The target was a stress-response A/B barrel domain-containing protein from Thalassiosirophycidae, possibly just one domain of it. The binder was an antibody Fv.

Target sequence: MATVVDHIVLLKVRPDATDEEIKRLFDGTANLKAIPGVISITIGATFVEPWMGDRRGGYTHALSCRLESKEALKLYQDHELHTKFKMDCIVPILEGPLLAVDYESVVVVAGDSK

Starting Fv: VH: QVQLVQSGAEVKKPGSSVKVSCKASGGTLSRSLVSWVRQAPGQGLEWMGWILPIRGTTNYAQKFQGRVIITADESSNTAYMELNSLKSEDTAVYYCAKLPPTRNPENPPNAFYYLDIWGQGTMVTVSS VL: DIVLTQTPLSLPVSLGDQASISCRSSQSLLDDMEWLGLHWYLQKPGQSPKLLIYKLMLRASGVPDRFSGSGSGTDFTLKISRVEAEDLGVYFCSQADEDPRLTFGAGTKLELK

Folding the sequences together gives this model.
């Protein structure tokens, strides 16, 4: 079994962010795949269905980045592509500080040949 | 774009009160912190307090606690600042200014307190 | 309470000069989200203050790219690459605590020599 690092970021996007600003946030994640050690990146708007209680704490969007290791996480966070993404796509639309958590995960994949 | 228009200049005697209005057009103040900032002649900017109109919550600078009352009327899209027990040192231009609107009126933004739109200012002169 | 110390208080320049204005916070800010809480305003003669730079380095609408903001920790800088006549006035930095309660620097007057 391989151990990886998950980097989860929760965003509070301001209510007057434009559709173009939101599109830039979503599209901006594409450049982050180029950073060595990134396994996967996803981004999405949070939601509440009528059958759910709202437990989102005001966070409107989530970004999930899976990385090969803690060293890969440090390289990712220091990388110029990441810095540019944060300053161009995240910071302008934030209403308040983002929340970030990092944890090690044990990965079990279907058809694991190891 | 939101515009903020303030009431006209006032001349007051010491010991009296003044109430300055700040009316918004082009958008609602309801979810924006509305802040009051004053500037004595030749001096810098001094924050007095804010109101979040949708909740009616206020916060006042310690210097003005007990003398300032900040209110809002959502139906007229207008905020007010009343300063009581005026002294000659209260002679200043009084500005209203607003933050961008918040999604979270229960917990207004605290780290990103910038005033994106300012009123034209209201000169208040306190003299005997 | 946060204290913001601006230097210099007066900055005489010639048109076309590069200008640099410092703002130092009494509160040590430990991460980059907190550094985004530093903002700059310009008050031109006879006018209300107007937002110039917000979230440390973002230019407000209509602000030309000759203006840039930077900084970290307690030390923040506003730079003007080539001063023009319309840039003259008083520059204020600002920061808020967690209540929030707003603080301004004392201002830096950018003026012709």
């Amino acid at each position: 079994m391989a151990t990886v690092v998950d980097h989860i970021v929760l965003l509070k996007v301001r209510p007057d962010a434009t559709d173009e600003e939101i599109k830039r946030l979503f599209d901006g994640t594409a450049n982050l795949k180029a950073i060595p050690g990134v396994i996967s990146i996803t981004i999405g708007a949070t939601f509440v269905e009528p059958w759910m209680g709202d437990r989102r704490g005001g966070y409107t969007h989530a970004l999930s980045c899976r990385l090969e290791s803690k060293e890969a996480l440090k390289l990712y966070q220091d990388h110029e592509l990441h810095t540019k993404f944060k300053m161009d796509c995240i910071v302008p639309i934030l209403e308040g500080p983002l929340l970030a958590v990092d944890y090690e995960s044990v990965v079990v994949v279907a058809g694991d040949s190891k | 774009q939101v515009q903020l228009v303030q009431s006209g200049a006032e001349v007051k005697k010491p010991g009296s009160s003044v109430k300055v209005s700040c009316k918004a057009s082009g958008g609602t103040l309801s979810r924006s912190l509305v802040s009051w900032v004053r500037q004595a002649p030749g001096q810098g900017l001094e924050w007095m307090g804010w109101i979040l109109p949708i909740r009616g919550t206020t916060n006042y600078a310690q210097k003005f606690q007990g003398r300032v009352i900040i209110t809002a009327d959502e139906s007229s899209n207008t905020a007010y600042m009343e300063l009581n027990s005026l002294k000659s040192e209260d002679t200043a231009v009084y500005y209203c200014a607003k933050l961008p609107p918040t999604r979270n009126p229960e917990n207004p933004p605290n780290a990103f307190y910038y005033l994106d739109i300012w009123g034209q200012g209201t000169m208040v002169t306190v003299s005997s | 309470d946060i204290v913001l110390t601006q230097t210099p208080l007066s900055l005489p320049v010639s048109l076309g000069d590069q200008a640099s204005i410092s703002c130092r916070s009494s509160q040590s800010l430990l991460d980059d989200m907190e550094w985004l809480g530093l903002h700059w305003y310009l008050q031109k003669p006879g006018q209300s203050p107007k937002l110039l730079i917000y979230k440390l380095m973002l230019r407000a609408s209509g602000v030309p790219d000759r203006f840039s903001g930077s900084g970290s920790g307690t030390d923040f800088t506003l730079k003007i690459s080539r001063v023009e006549a319309e840039d003259l006035g008083v520059y204020f930095c600002s920061q808020a605590d967690e209540d929030p309660r707003l603080t301004f620097g004392a201002g830096t007057k950018l003026e012709l020599k």

The site combined a helical patch (Lys86, Met87 and Val91 to Ile93) with loops carrying Lys12, Arg14 to Asp16, Tyr59 and Leu94 to Leu98. At the start, CDR-H3 lay against the loops, while CDR-L1 and CDR-L2 covered the helical patch and its neighbours. H: and L: mark heavy- and light-chain residues, numbered sequentially along each chain; unprefixed residues belong to the target. All structures and binding outcomes here were computed, and none was measured in an experiment.

## Mutant 1: H:P109K

With H:P109K in CDR-H3, computed binding went up. The proline had packed against Glu95, whereas the lysine found no lasting partner. Nearby, H:Ala111 settled against Glu95, and H:Phe112 gained packing on Pro97 and a backbone-to-backbone hydrogen bond with Glu95, although H:Asn104 lost its bond to that residue. Removing the rigid proline may have let the loop seat itself better. This mutant became the current lead.

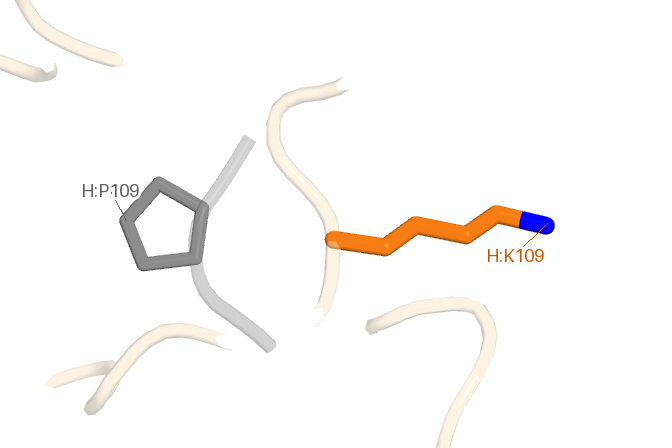
H:P109K, with the old binder overlaid on the new pose, the old side chain gray and the new one orange; target residues, blue in close-ups, are too distant to appear. Here and below, any dashes link polar atoms that lie close in one sampled model; the text counts only contacts that most of the models share.

## Mutant 2: H:S32H

H:S32H in CDR-H1 left computed binding about level. Neither side chain touched the target consistently. In CDR-H3, H:Arg103 gained a salt bridge to Glu95 but lost its contacts with Arg14 and Thr60, and H:Thr102 traded its hydrogen bond to Glu95 for packing. These shifts may have cancelled out, and the mutation was not kept.

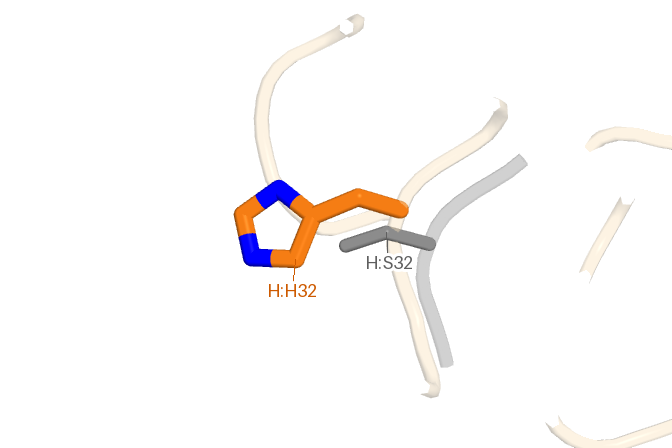
H:S32H, with no target residue near enough to draw.

## Mutant 3: L:M33F

Computed binding went down with L:M33F in CDR-L1. In the current lead, the methionine rested on Pro97 and Leu98. Phenylalanine kept Leu98 and reached Lys86 and Leu94, but gave up Pro97, while L:Leu58 came away from Pro92. A rigid ring apparently suited this surface less than a flexible chain did, so methionine stayed.

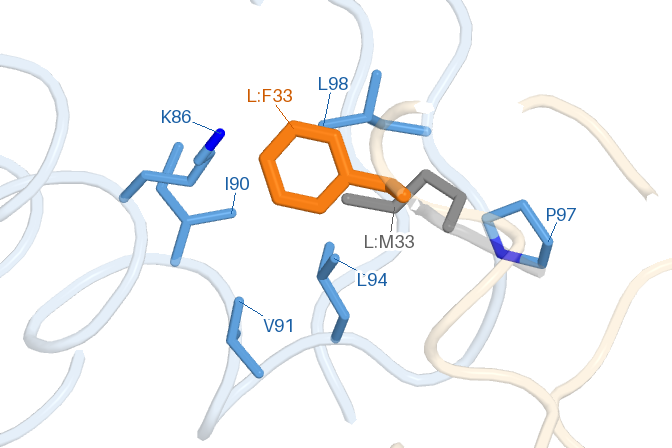
L:M33F beside Lys86, Leu94, Pro97 and Leu98.

## Mutant 4: L:M57V

L:M57V in CDR-L2 made little difference to computed binding. Methionine had packed against Met87, which the shorter valine only grazed, and H:Pro101 lost its contact with Asp16. Neither contact seemed to matter much. The current lead was retained.

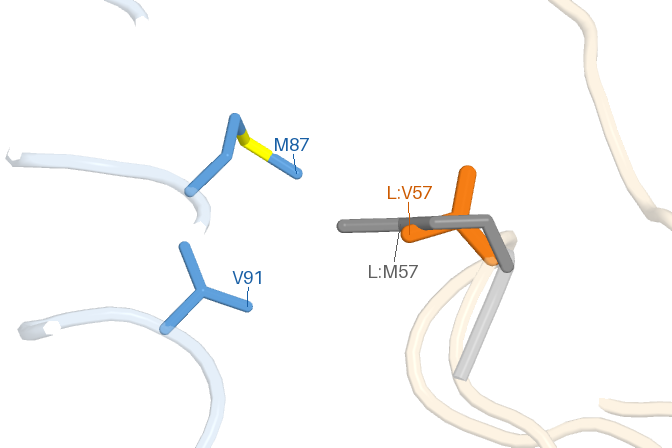
L:M57V near Met87 and Val91.

## Mutant 5: H:N110S and L:D32E

Pairing H:N110S in CDR-H3 with L:D32E in CDR-L1 held computed binding roughly steady. The asparagine had only brushed Lys12, Tyr59, Gly96 and Pro97, whereas serine hydrogen-bonded to Lys12. Glutamate preserved the aspartate's salt bridge to Lys86 and added packing there. The extra contacts brought no net benefit, and neither mutation was carried forward.

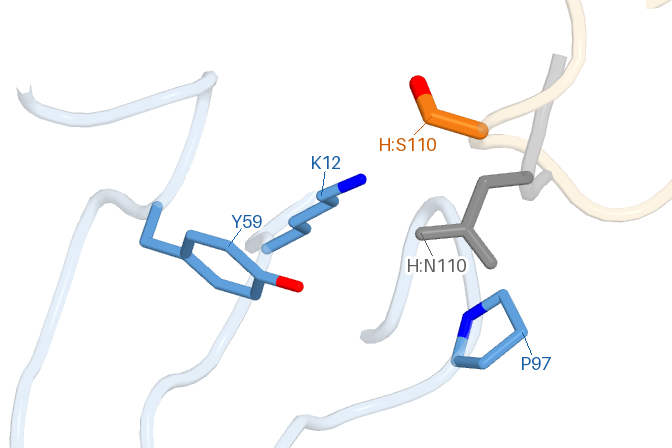
H:N110S with Lys12, Tyr59 and Pro97.

## Mutant 6: H:R103S and L:W35Q

Computed binding rose when H:R103S in CDR-H3 was combined with L:W35Q in CDR-L1. Serine gave up the arginine's contact with Thr60 and its hydrogen bonds to the backbone of Val13 and Arg14. It kept the packing on Pro15 and the backbone bond to Glu95, and added a side-chain hydrogen bond to Glu95, whose carboxylate is a good acceptor for a hydroxyl.

Neither tryptophan nor glutamine at L:35 made a stable contact. Elsewhere, the H:Asn110 backbone bonded to Lys12 and L:Met33 reached Leu94. The gain could not be assigned to either mutation alone, and both entered the current lead.

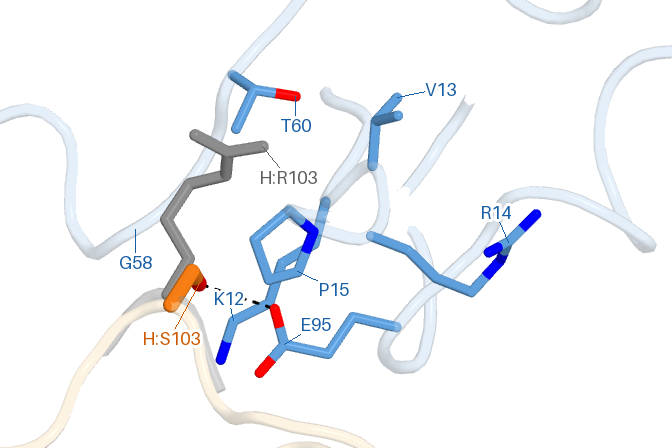
H:R103S among Val13, Arg14, Pro15, Thr60 and Glu95.

## Mutant 7: L:K55S

L:K55S in CDR-L2 sent computed binding sharply down. Despite lying near the like-charged Arg14, the lysine had packed on Val91 and hydrogen-bonded to the backbone of Val91, Pro92 and Leu94. Carbonyls exposed at the end of a helix are natural partners for an ammonium group. Serine, probably too short to reach them, lost all of these contacts. New contacts from H:Asn104 to Gly57 and Gly58 did not compensate, and lysine was kept.

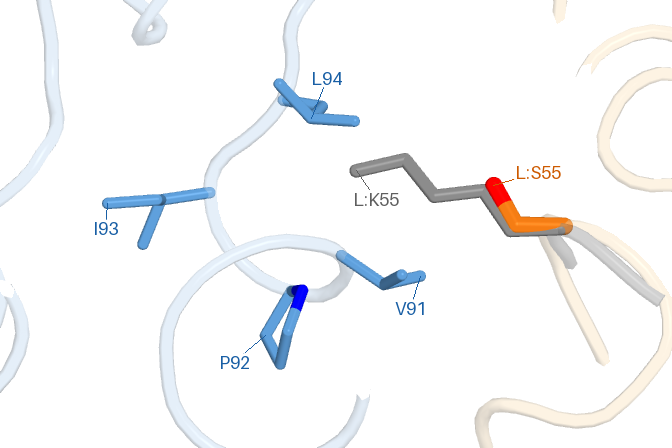
L:K55S facing Val91, Pro92, Ile93 and Leu94.

## Mutant 8: L:M33L

After L:M33L, computed binding fell steeply. Methionine by then spanned Leu94, Pro97 and Leu98, but leucine held only Leu98; H:Asn104 picked up Gly58. Like phenylalanine, leucine missed Pro97, suggesting that this position needed methionine's slender reach as well as its hydrophobicity. The mutation was dropped.

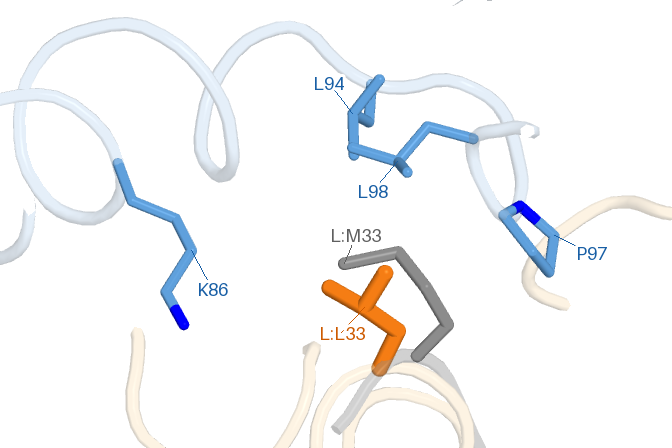
L:M33L next to Lys86, Leu94, Pro97 and Leu98.

## Mutant 9: H:S103L

A large drop in computed binding followed H:S103L. Leucine preserved the Pro15 packing and the backbone bond to Glu95, but could not replace the hydroxyl's hydrogen bond. This supported a role for serine's bond to Glu95, though placing a bulky nonpolar group beside a carboxylate may also have been costly. Serine remained.

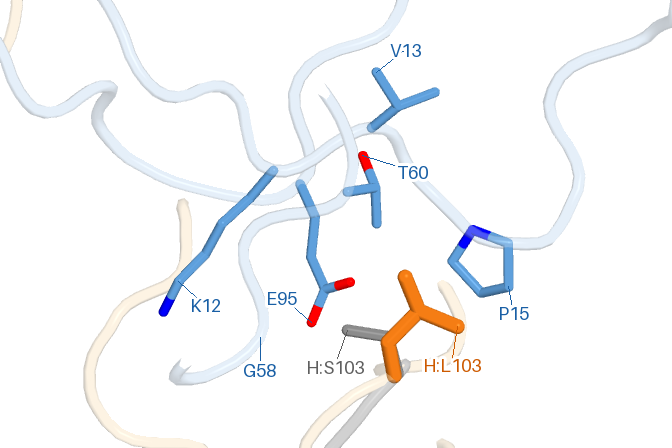
H:S103L with Pro15, Thr60 and Glu95.

## Mutant 10: H:S32H

H:S32H was tried again, now alongside H:Ser103 and L:Gln35, and computed binding went up. As before, neither serine nor histidine engaged the target consistently, and the contacts offered no explanation. An indirect effect that depended on the surrounding sequence was possible. The histidine joined the current lead.

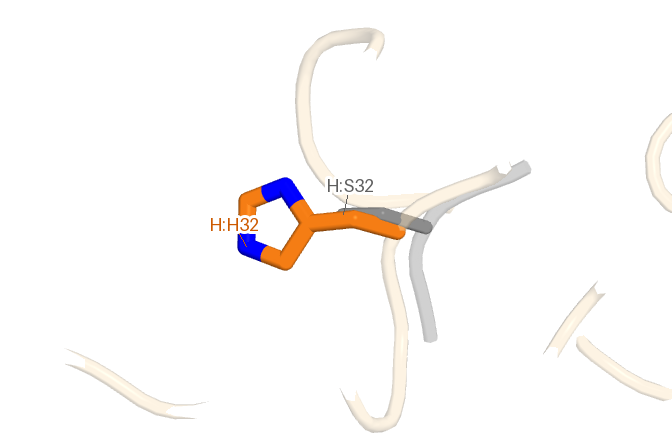
H:S32H in this background, with no target residue within drawing range.

## Mutant 11: H:F112V and L:M33G

Together, H:F112V and L:M33G drove computed binding far down. The phenylalanine had lain along Leu94 to Pro97, its backbone bonded to that of Glu95, while the methionine covered Leu94, Pro97 and Leu98. The mutant could not be placed reliably on the target, so its contacts were unknown. Shrinking both side chains probably removed much of the hydrophobic interface, but their separate shares could not be judged. Both mutations were discarded.

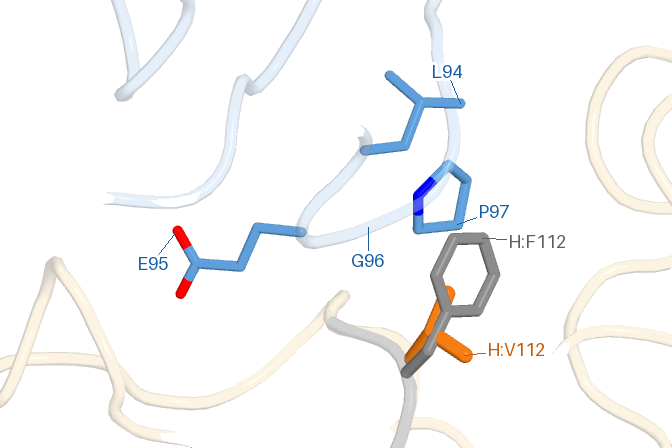
H:F112V with Leu94, Glu95, Gly96 and Pro97.

## Mutant 12: H:A111L and L:K55F

Computed binding went down heavily with H:A111L and L:K55F. Leucine packed on Glu95 as alanine had. Phenylalanine still touched Val91 but could not donate the lysine's hydrogen bonds. The backbones of H:Lys109 and H:Asn110 also lost their bonds to Lys12, and L:Met33 left Leu94, while H:Asn104 met Gly58. The result echoed L:K55S, although H:A111L may have contributed. Neither was adopted.

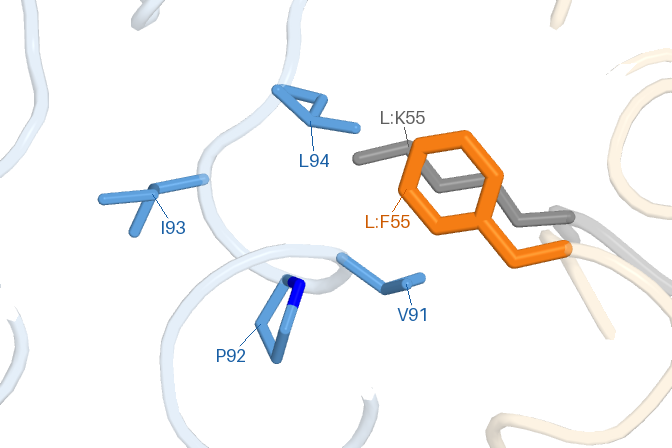
L:K55F against Val91, Pro92, Ile93 and Leu94.

## Mutant 13: H:T102H

H:T102H in CDR-H3 lowered computed binding substantially. Both side chains only skimmed Pro15 and Glu95, but the H:Lys109 backbone lost its bond to Lys12. The ring may have disturbed the loop's shape, since direct contacts explained little of the fall. Threonine stayed.

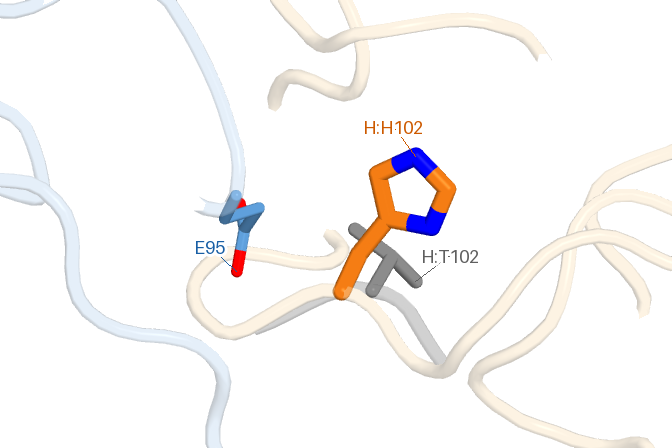
H:T102H near Glu95.

## Mutant 14: L:L36I

With L:L36I in CDR-L1, computed binding dropped markedly. Both isomers packed on Val91, so the contacts did not account for the loss. Branching closer to the backbone may have fitted the loop poorly. Leucine was retained.

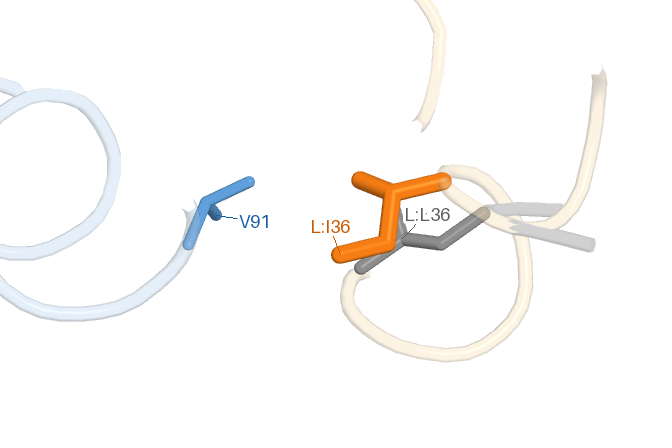
L:L36I beside Val91.

## The final design and the target's preferences

Mutant 10 was the best overall, carrying H:S32H, H:R103S, H:P109K and L:W35Q. Its computed binding was far above that of the starting Fv, and its interface was predicted with confidence.

Final Fv: VH: QVQLVQSGAEVKKPGSSVKVSCKASGGTLSRHLVSWVRQAPGQGLEWMGWILPIRGTTNYAQKFQGRVIITADESSNTAYMELNSLKSEDTAVYYCAKLPPTSNPENPKNAFYYLDIWGQGTMVTVSS VL: DIVLTQTPLSLPVSLGDQASISCRSSQSLLDDMEQLGLHWYLQKPGQSPKLLIYKLMLRASGVPDRFSGSGSGTDFTLKISRVEAEDLGVYFCSQADEDPRLTFGAGTKLELK

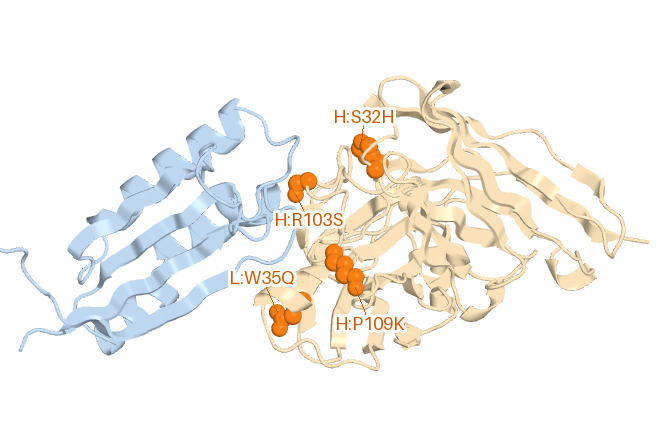
The final complex, with the target pale blue, the binder pale orange and side chains that differ from the start shown as orange spheres.

The predictions favored a binder built around the target's Val91 to Leu98 stretch. That meant a long hydrogen-bond donor, lysine, at L:55 for the backbone carbonyls, a flexible methionine at L:33 across Leu94, Pro97 and Leu98, and leucine at L:36 on Val91. In CDR-H3, they favored a small hydroxyl side chain at H:103 for Glu95 and lysine over proline at H:109. The aromatic H:Phe112 appeared central too, though it was never changed alone. Histidine at H:32 helped only in the later background, while either acid at L:32 paired with Lys86, and L:57 tolerated a shorter side chain.

The modelled results argued against removing the donor at L:55, putting leucine at H:103 or histidine at H:102, and shrinking H:112 and L:33 together. Even swaps between hydrophobic residues at L:33 and L:36 were predicted to weaken binding.